# Interface mutations in a nanobody designed against a pyridoxamine 5'-phosphate oxidase N-terminal domain-containing protein

Target sequence: MKDQTLGSAVRDRLATERIAWLCTLRPDGSPHVTPVWFVFVRDTWWIGAERTSVKLRNVENDARVSLALEGGEAPVVAEGRAKVWHVPPDGSPQPAAGQPAAGAAGPGSAAVPPDVAAAFIAKYDWDATASPPSARGRVLFEVPVGRWLLAGTAQ

Starting nanobody (VHH): EVQLLESGGGEVQPGGSLRLSCAASGFLSYIPSESWYRQAPGKQREWVSTITRKGKILYAESVKGRFTISRDNAKNTLYLQMSSLRAEDTAVYYCAKKSFRKRSSSKFWSAKLYWGQGTLVTVKP

The two are predicted to dock like this:
Amino acid sequence: MKDQTLGSAVRDRLATERIAWLCTLRPDGSPHVTPVWFVFVRDTWWIGAERTSVKLRNVENDARVSLALEGGEAPVVAEGRAKVWHVPPDGSPQPAAGQPAAGAAGPGSAAVPPDVAAAFIAKYDWDATASPPSARGRVLFEVPVGRWLLAGTAQ
Amino acid sequence: EVQLLESGGGEVQPGGSLRLSCAASGFLSYIPSESWYRQAPGKQREWVSTITRKGKILYAESVKGRFTISRDNAKNTLYLQMSSLRAEDTAVYYCAKKSFRKRSSSKFWSAKLYWGQGTLVTVKP
């Protein structure tokens, strides 16, 4: 079940359901599971997290993650490796005018992709491109699907 | 019942322009954003542009600078002005809106994604 064609019903659920459960690994290898906000764009899970969260520390140590939607009678479960995007505070400096950022291939040097930002606004009325002015920062996890463990049919 | 109806599609020469409209009927309580998507033959539906309730505008890189999204709240109509059209813009264009209850408490949200029927845009080679 490595490279399944994802059905339209599952894609609709990924677009509309608000909660996924994210499993990460603690440094000692023990599991950590918490509910998260997510959007699914270009076959990739995008997950909101706080900079101070345990899940960020776990992912920075071991990028392997699992994600599941709610509702086990029609389960949707994916596995992948997380990449971390650091979202600057609202009003943070931008690259100098008239000069594109040289070598701007990394997540923290480029703005959150606009289709991802549009998806978060559509699902949560939440602007993922800006952090609130609180002392805590915001990160996004980019999790391209490595494999679908379950894709809408229980086993 | 909420219905979205796209119009304005048609055939056009390369470099030409079209203006798509998406008229909404029925009641929608709170809409954080409104979007255009497109689907070319044999391909998955792709995001084109979004305008948010607060007026922020986002475009896919492939259309940035050529397409302009706008809306007329009095007419409850979303627009996509397309210019400098290319053969690769050939697709069925869909509008999408998501409605939910903004004042919902800690209970579940009543969120629903609405799609129109689509309008075909063909750019001749």

The site comprised target helix residues A15, T16 and the stretch from P114 to Y124, strand residues D125 and D127, and loop residues R18 and T129. Nanobody W47, T50, T52 and L58 initially covered the largely nonpolar helix face around target A118 and I121. Nanobody Y30, P32 and R53 met target D125, nanobody K56 engaged target D127 and T129, and nanobody K98 spanned target A15 and K123. Numbering is sequential along each chain and follows no antibody scheme.

All structures, and all gains or losses in binding, were computed rather than measured. Each step mutated the best nanobody so far, called the template, and was compared with it.

## P32W/W109T

In simulations of the complex, P32W/W109T bound far less favorably than the template. In CDR1, P32 had rested against target D125, while W109 in CDR3 only grazed target R18. The variant could not be placed reliably on the target. Replacing a compact, rigid proline with tryptophan may have distorted CDR1, but the effects of the two mutations were not separated.

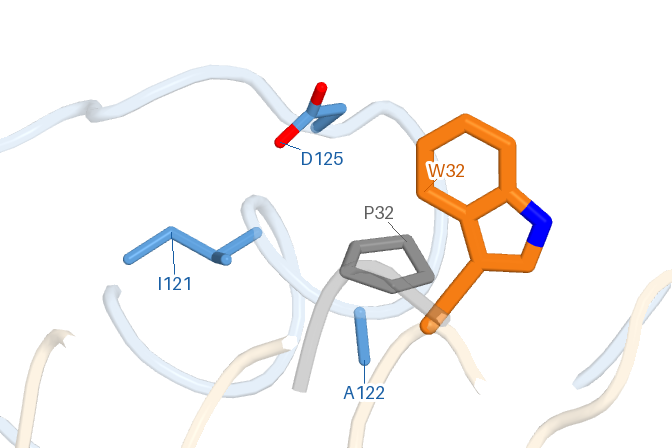
P32W near target I121, A122 and D125, with the old side chain gray, the new one orange and target residues blue. Dashes in these pictures mark polar contacts in a single prediction; the description keeps to bonds found in a majority of the models.

## L58I/F100M

L58I/F100M amounted to a large downgrade in predicted binding. In CDR2, L58 had covered target A117 and A118, whereas F100 in CDR3 lightly brushed target A122 and K123. No dependable binding orientation emerged. Isoleucine branches nearer the backbone than leucine and may have fitted the alanine surface poorly, although F100M could also have contributed.

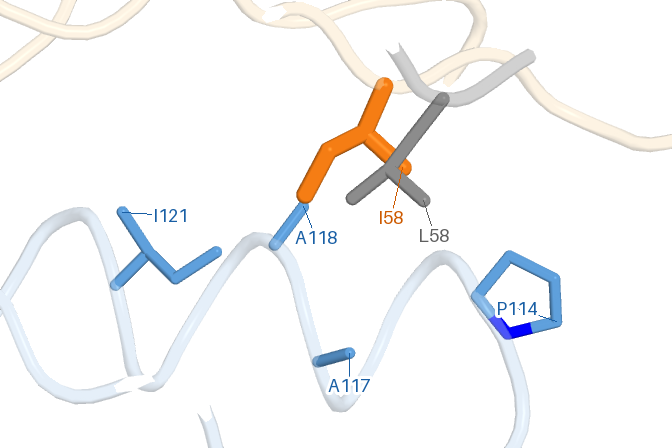
L58I with target P114, A117, A118 and I121.

## Y59F

When Y59F was introduced, modelled binding held about steady, and the template was retained. This CDR2 residue made only marginal contact with target P114 as either tyrosine or phenylalanine, suggesting that its hydroxyl contributed little.

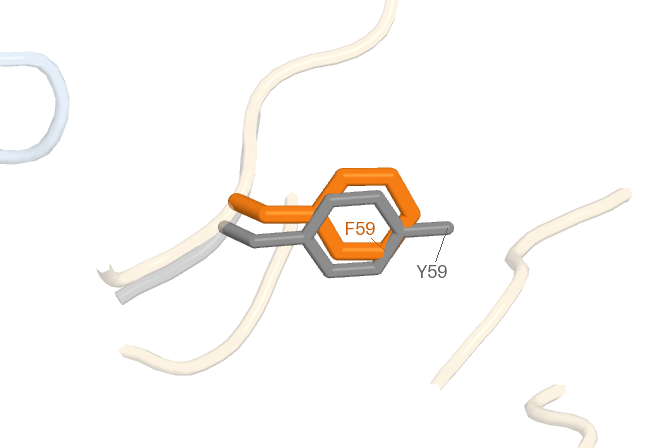
Y59F, with no target residue close enough to be drawn.

## L113G

The L113G mutant looked like an improvement in predicted binding and became the template. The CDR3 leucine had skimmed target A15 and T16, and glycine made no persistent contact. The contacts did not explain the gain, though glycine's backbone freedom may have helped the loop settle.

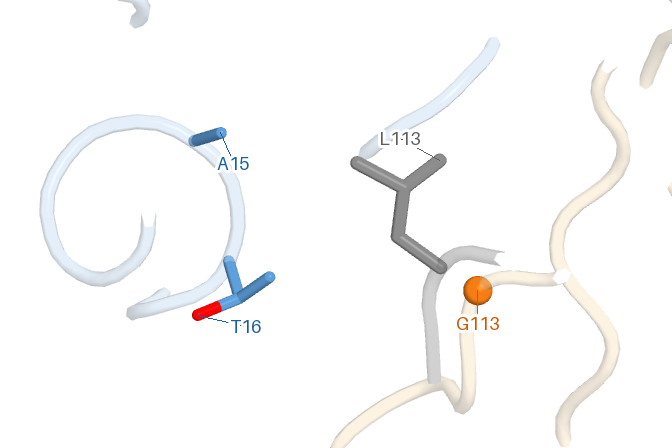
L113G beside target A15 and T16.

## F108Q

The F108Q variant was predicted to bind about as well as the template and was not kept. A faint contact between CDR3 F108 and target R18 disappeared with glutamine, so the aromatic ring appeared dispensable.

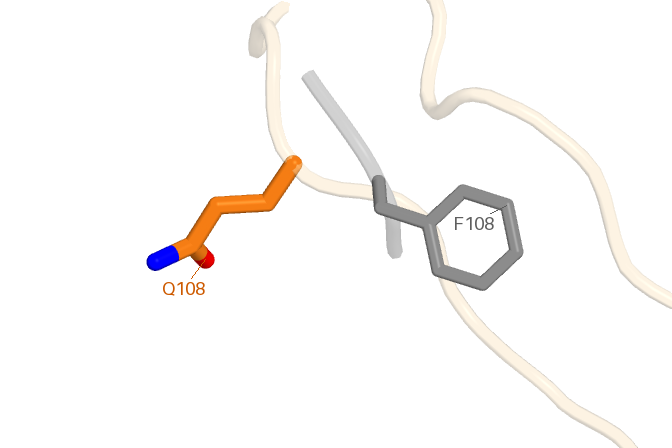
F108Q, with the old nanobody laid onto the new pose and no target residue near enough to show.

## S33T/T52F

Introducing S33T/T52F sharply lowered computed binding. In CDR2, T52 had packed against target I121, and S33 in CDR1 lay at the fringe of target I121 and A122. The variant yielded no trustworthy complex. Both mutations added bulk beside the same helix, making crowding plausible, but neither could be blamed alone.

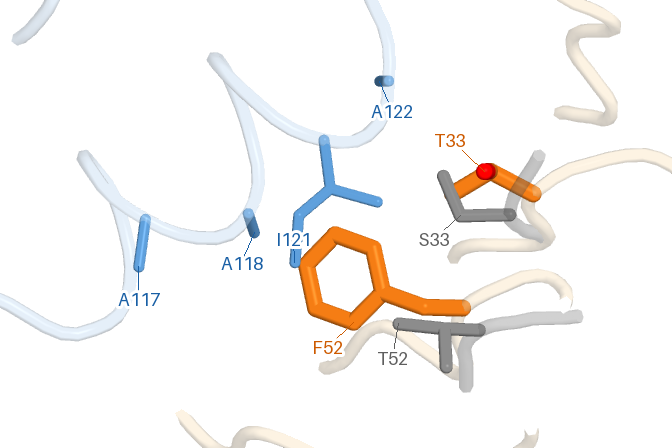
S33T/T52F laid onto the earlier design's pose, with target A117, A118, I121 and A122.

## L58Q

In the simulated complex, L58Q bound much less favorably than the template. Nanobody L58 had lain across target A117 and A118, and with glutamine the placement became uncertain. Alanine methyl groups offer an amide no hydrogen-bond partner, so polarity probably suited this patch poorly.

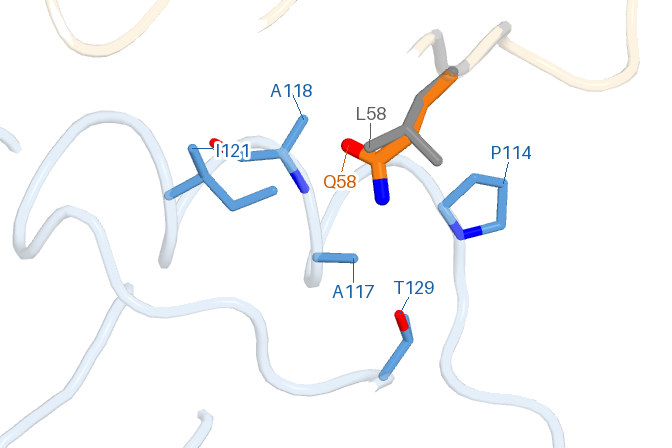
L58Q laid onto the earlier design's pose, with target P114, A117, A118, I121 and T129.

## L58W/F108W

L58W/F108W represented a severe downgrade in modelled binding. It replaced the leucine over target A117 and A118 and the phenylalanine bordering target R18, and no reliable pose resulted. Given the earlier sensitivity of nanobody position 58, an oversized ring there seemed the likelier cause, although it was not tested alone.

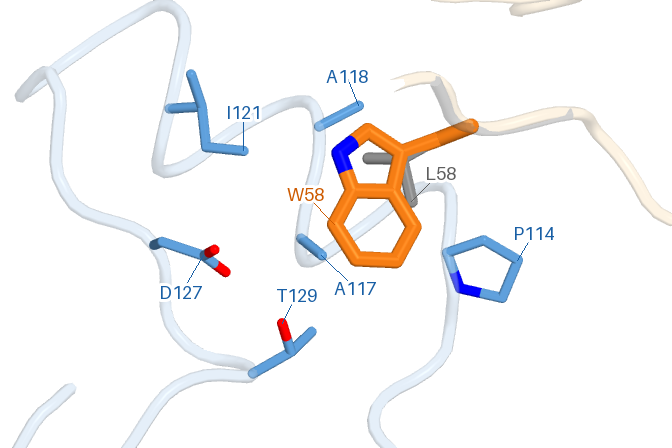
L58W laid onto the earlier design's pose, with target P114, A117, A118, I121, D127 and T129.

## R53K/A111N

With R53K/A111N introduced, predicted binding tightened, and both mutations entered the template. Nanobody R53 had already lost its initial salt bridge to target D125, and lysine likewise found no lasting partner. In CDR3, A111 had made no stable contact, whereas N111 hydrogen-bonded to the backbone of target K123. Nanobody W109 also settled against target R18. The asparagine amide offered a plausible explanation, but its contribution was not isolated.

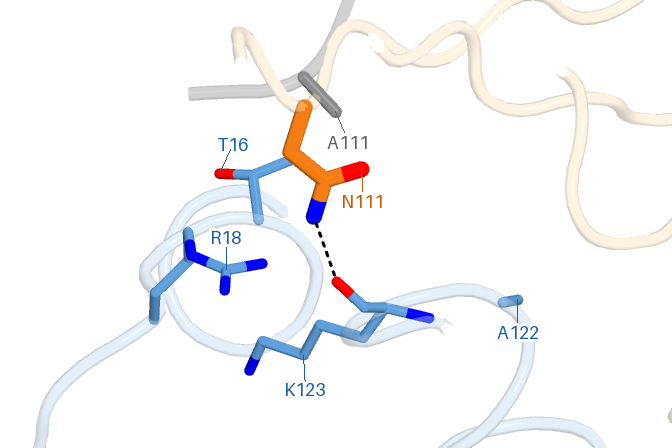
A111N with target T16, R18, A122 and K123.

## T52S/S99A

The T52S/S99A mutant looked like an advance in computed binding and was carried forward. Nanobody position 52 packed against target I121 both before and after losing its methyl group, and CDR3 position 99 had no consistent target contact in either form. The contacts left this gain unexplained.

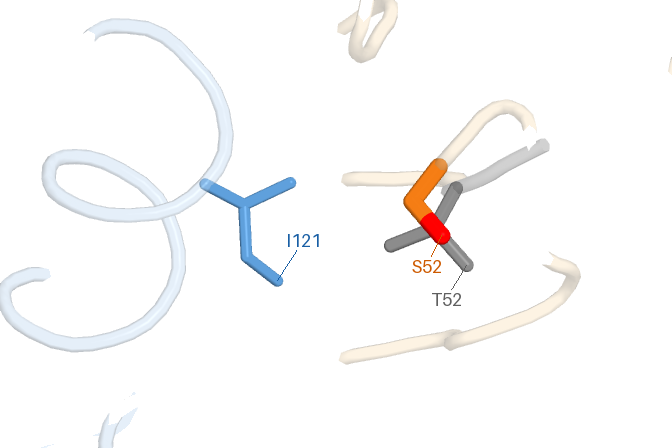
T52S beside target I121.

## K98I

The K98I variant was expected to bind better and became the template. The CDR3 lysine had hydrogen-bonded to the backbone of target A15 and leaned on target A122. Isoleucine gave up that bond but packed against both T16 and A122 of the target. Nanobody N111 gained packing and a backbone hydrogen bond with target T16, while nanobody P32 lost contact with target A122. A compact hydrophobic side chain may have filled this space without the cost of partly burying a charge.

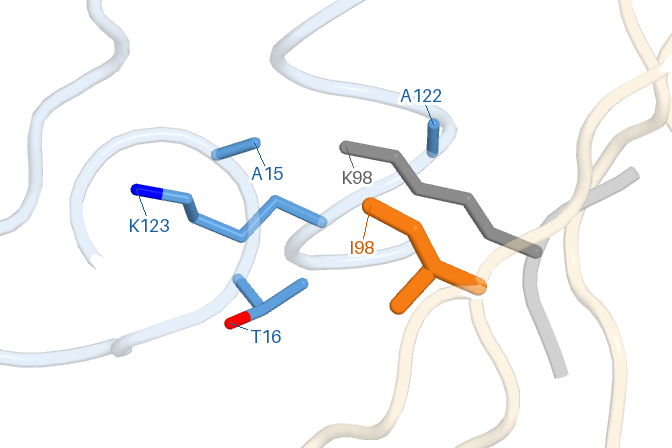
K98I with target A15, T16, A122 and K123.

## Y30N/F100M

Introducing Y30N/F100M left predicted binding essentially intact, and the template stayed unchanged. In CDR1, Y30 had packed against and hydrogen-bonded to target D125, whereas asparagine held no steady contact. Nanobody F100 by now lay along target K123, Y124 and D125, of which methionine kept only Y124. Nanobody I98 gained packing against target K123, which may have partly offset these losses.

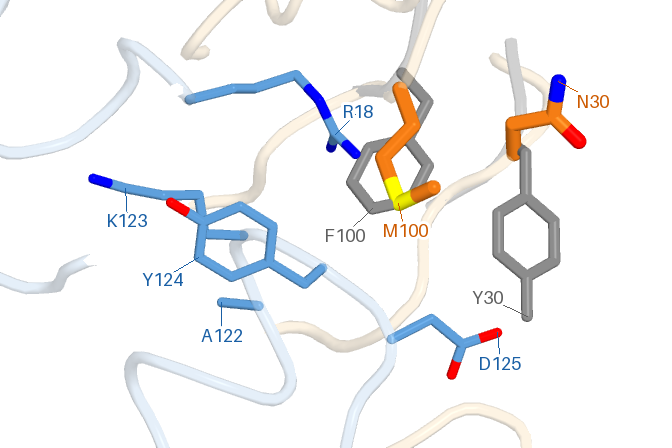
Y30N/F100M with target R18, A122, K123, Y124 and D125.

## N111D

In simulations, N111D bound far less favorably than the template. Nanobody N111 had hydrogen-bonded to target R18 and the backbones of target T16 and K123, while packing against T16 and R18. Aspartate merely grazed T16. Nanobody Y30 lost its packing and K54 its salt bridge at target D125, and nanobody P32 replaced I98 against target A122. Aspartate resembles asparagine in shape but is charged and lacks a side-chain hydrogen-bond donor, which probably made it a poor partner for backbone carbonyls.

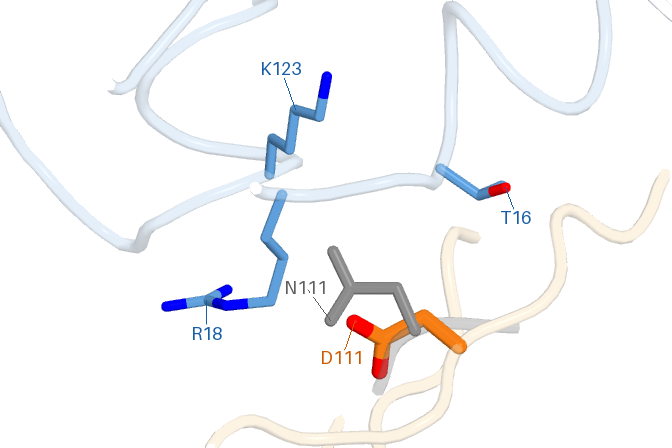
N111D with target T16, R18 and K123.

## Y30S

Y30S was a major downgrade in predicted binding. Serine lost the tyrosine's hydrogen bond and packing with target D125. Nanobody P32 also left D125, and nanobody K56 lost its hydrogen bond to target T129. New packing by nanobody S33, K54 and K56, against target A122, D125 and I121 respectively, did not compensate. Because Y30N/F100M had shed the same tyrosine contacts without penalty, the wider rearrangement may have mattered more than their loss alone.

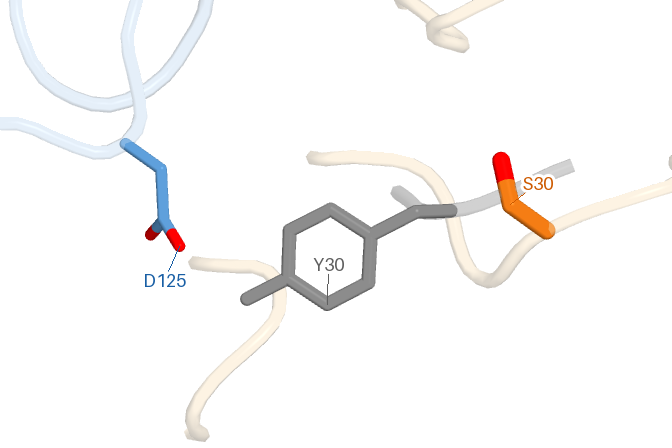
Y30S beside target D125.

## K112G

When K112G was introduced, modelled binding became much looser. The CDR3 lysine had only brushed target T16, and glycine had no sustained contact. However, neighboring N111 lost its hydrogen bond to the target T16 backbone and its packing against target R18. Added flexibility here may have unsettled the loop that positioned N111.

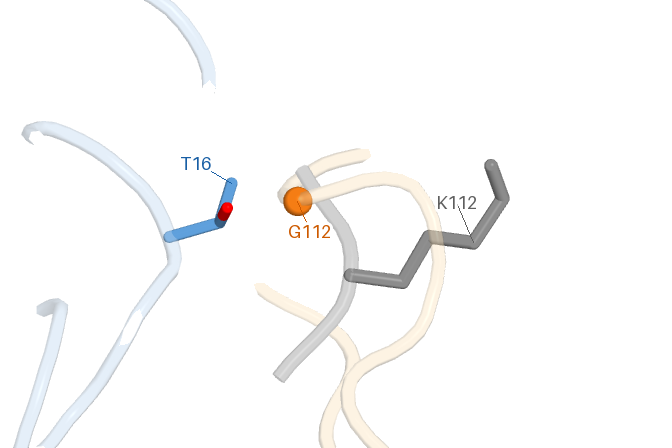
K112G beside target T16.

## L58V

The L58V mutant looked like a large setback in computed binding. The shorter valine kept contact with target A118 but not A117, and the pose shifted. Nanobody Y30 and P32 lost their hold on target D125. Instead, nanobody S33 hydrogen-bonded to the backbone of target A122, nanobody T50 packed against that alanine, and framework R45 formed a salt bridge with target D12. Together with the other substitutions at position 58, this suggested that leucine's reach and shape mattered as well as its hydrophobicity.

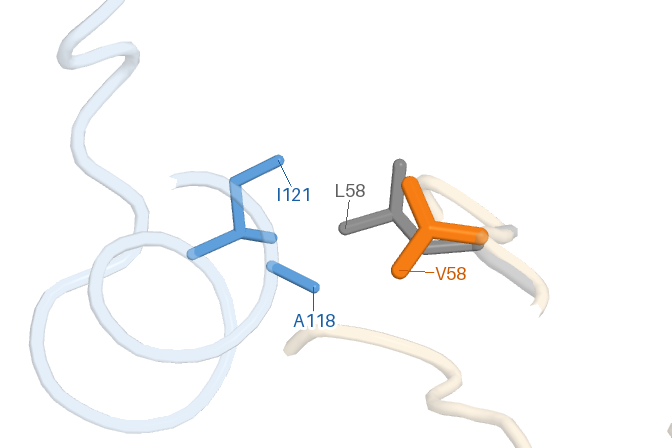
L58V with target A118 and I121, the old nanobody laid onto the new pose.

## The design carrying T52S/R53K/K98I/S99A/A111N/L113G

The best design was the template established by K98I. It had a confidently modelled interface and far better predicted binding than the starting nanobody.

Final sequence: EVQLLESGGGEVQPGGSLRLSCAASGFLSYIPSESWYRQAPGKQREWVSTISKKGKILYAESVKGRFTISRDNAKNTLYLQMSSLRAEDTAVYYCAKIAFRKRSSSKFWSNKGYWGQGTLVTVKP

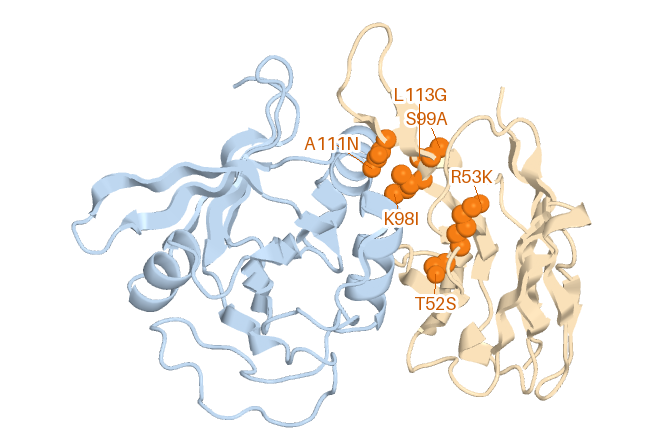
The whole final complex, with the target pale blue, the nanobody pale orange and side chains that differ from the start as orange spheres.

The predictions favored a close nonpolar fit over target A117 and A118, supplied by nanobody L58 alongside W47 and T50, with a small residue at position 52. In CDR3, they favored hydrophobic I98 between target T16 and A122, and a neutral amide at position 111 linking target T16, R18 and K123, with W109 also against R18. The acidic target strand was met by nanobody Y30, P32, F100 and K54 at D125 and by K56 at D127, although Y30N/F100M was tolerated.

The predictions argued against polar or shorter residues at nanobody position 58, aspartate at 111 and serine at 30. Isoleucine or tryptophan at 58 and added bulk at 32, 33 or 52 also fared poorly, though only paired mutations tested them. Glycine was favored at 113 but disfavored at 112, so even residues with little direct contact needed to be judged individually.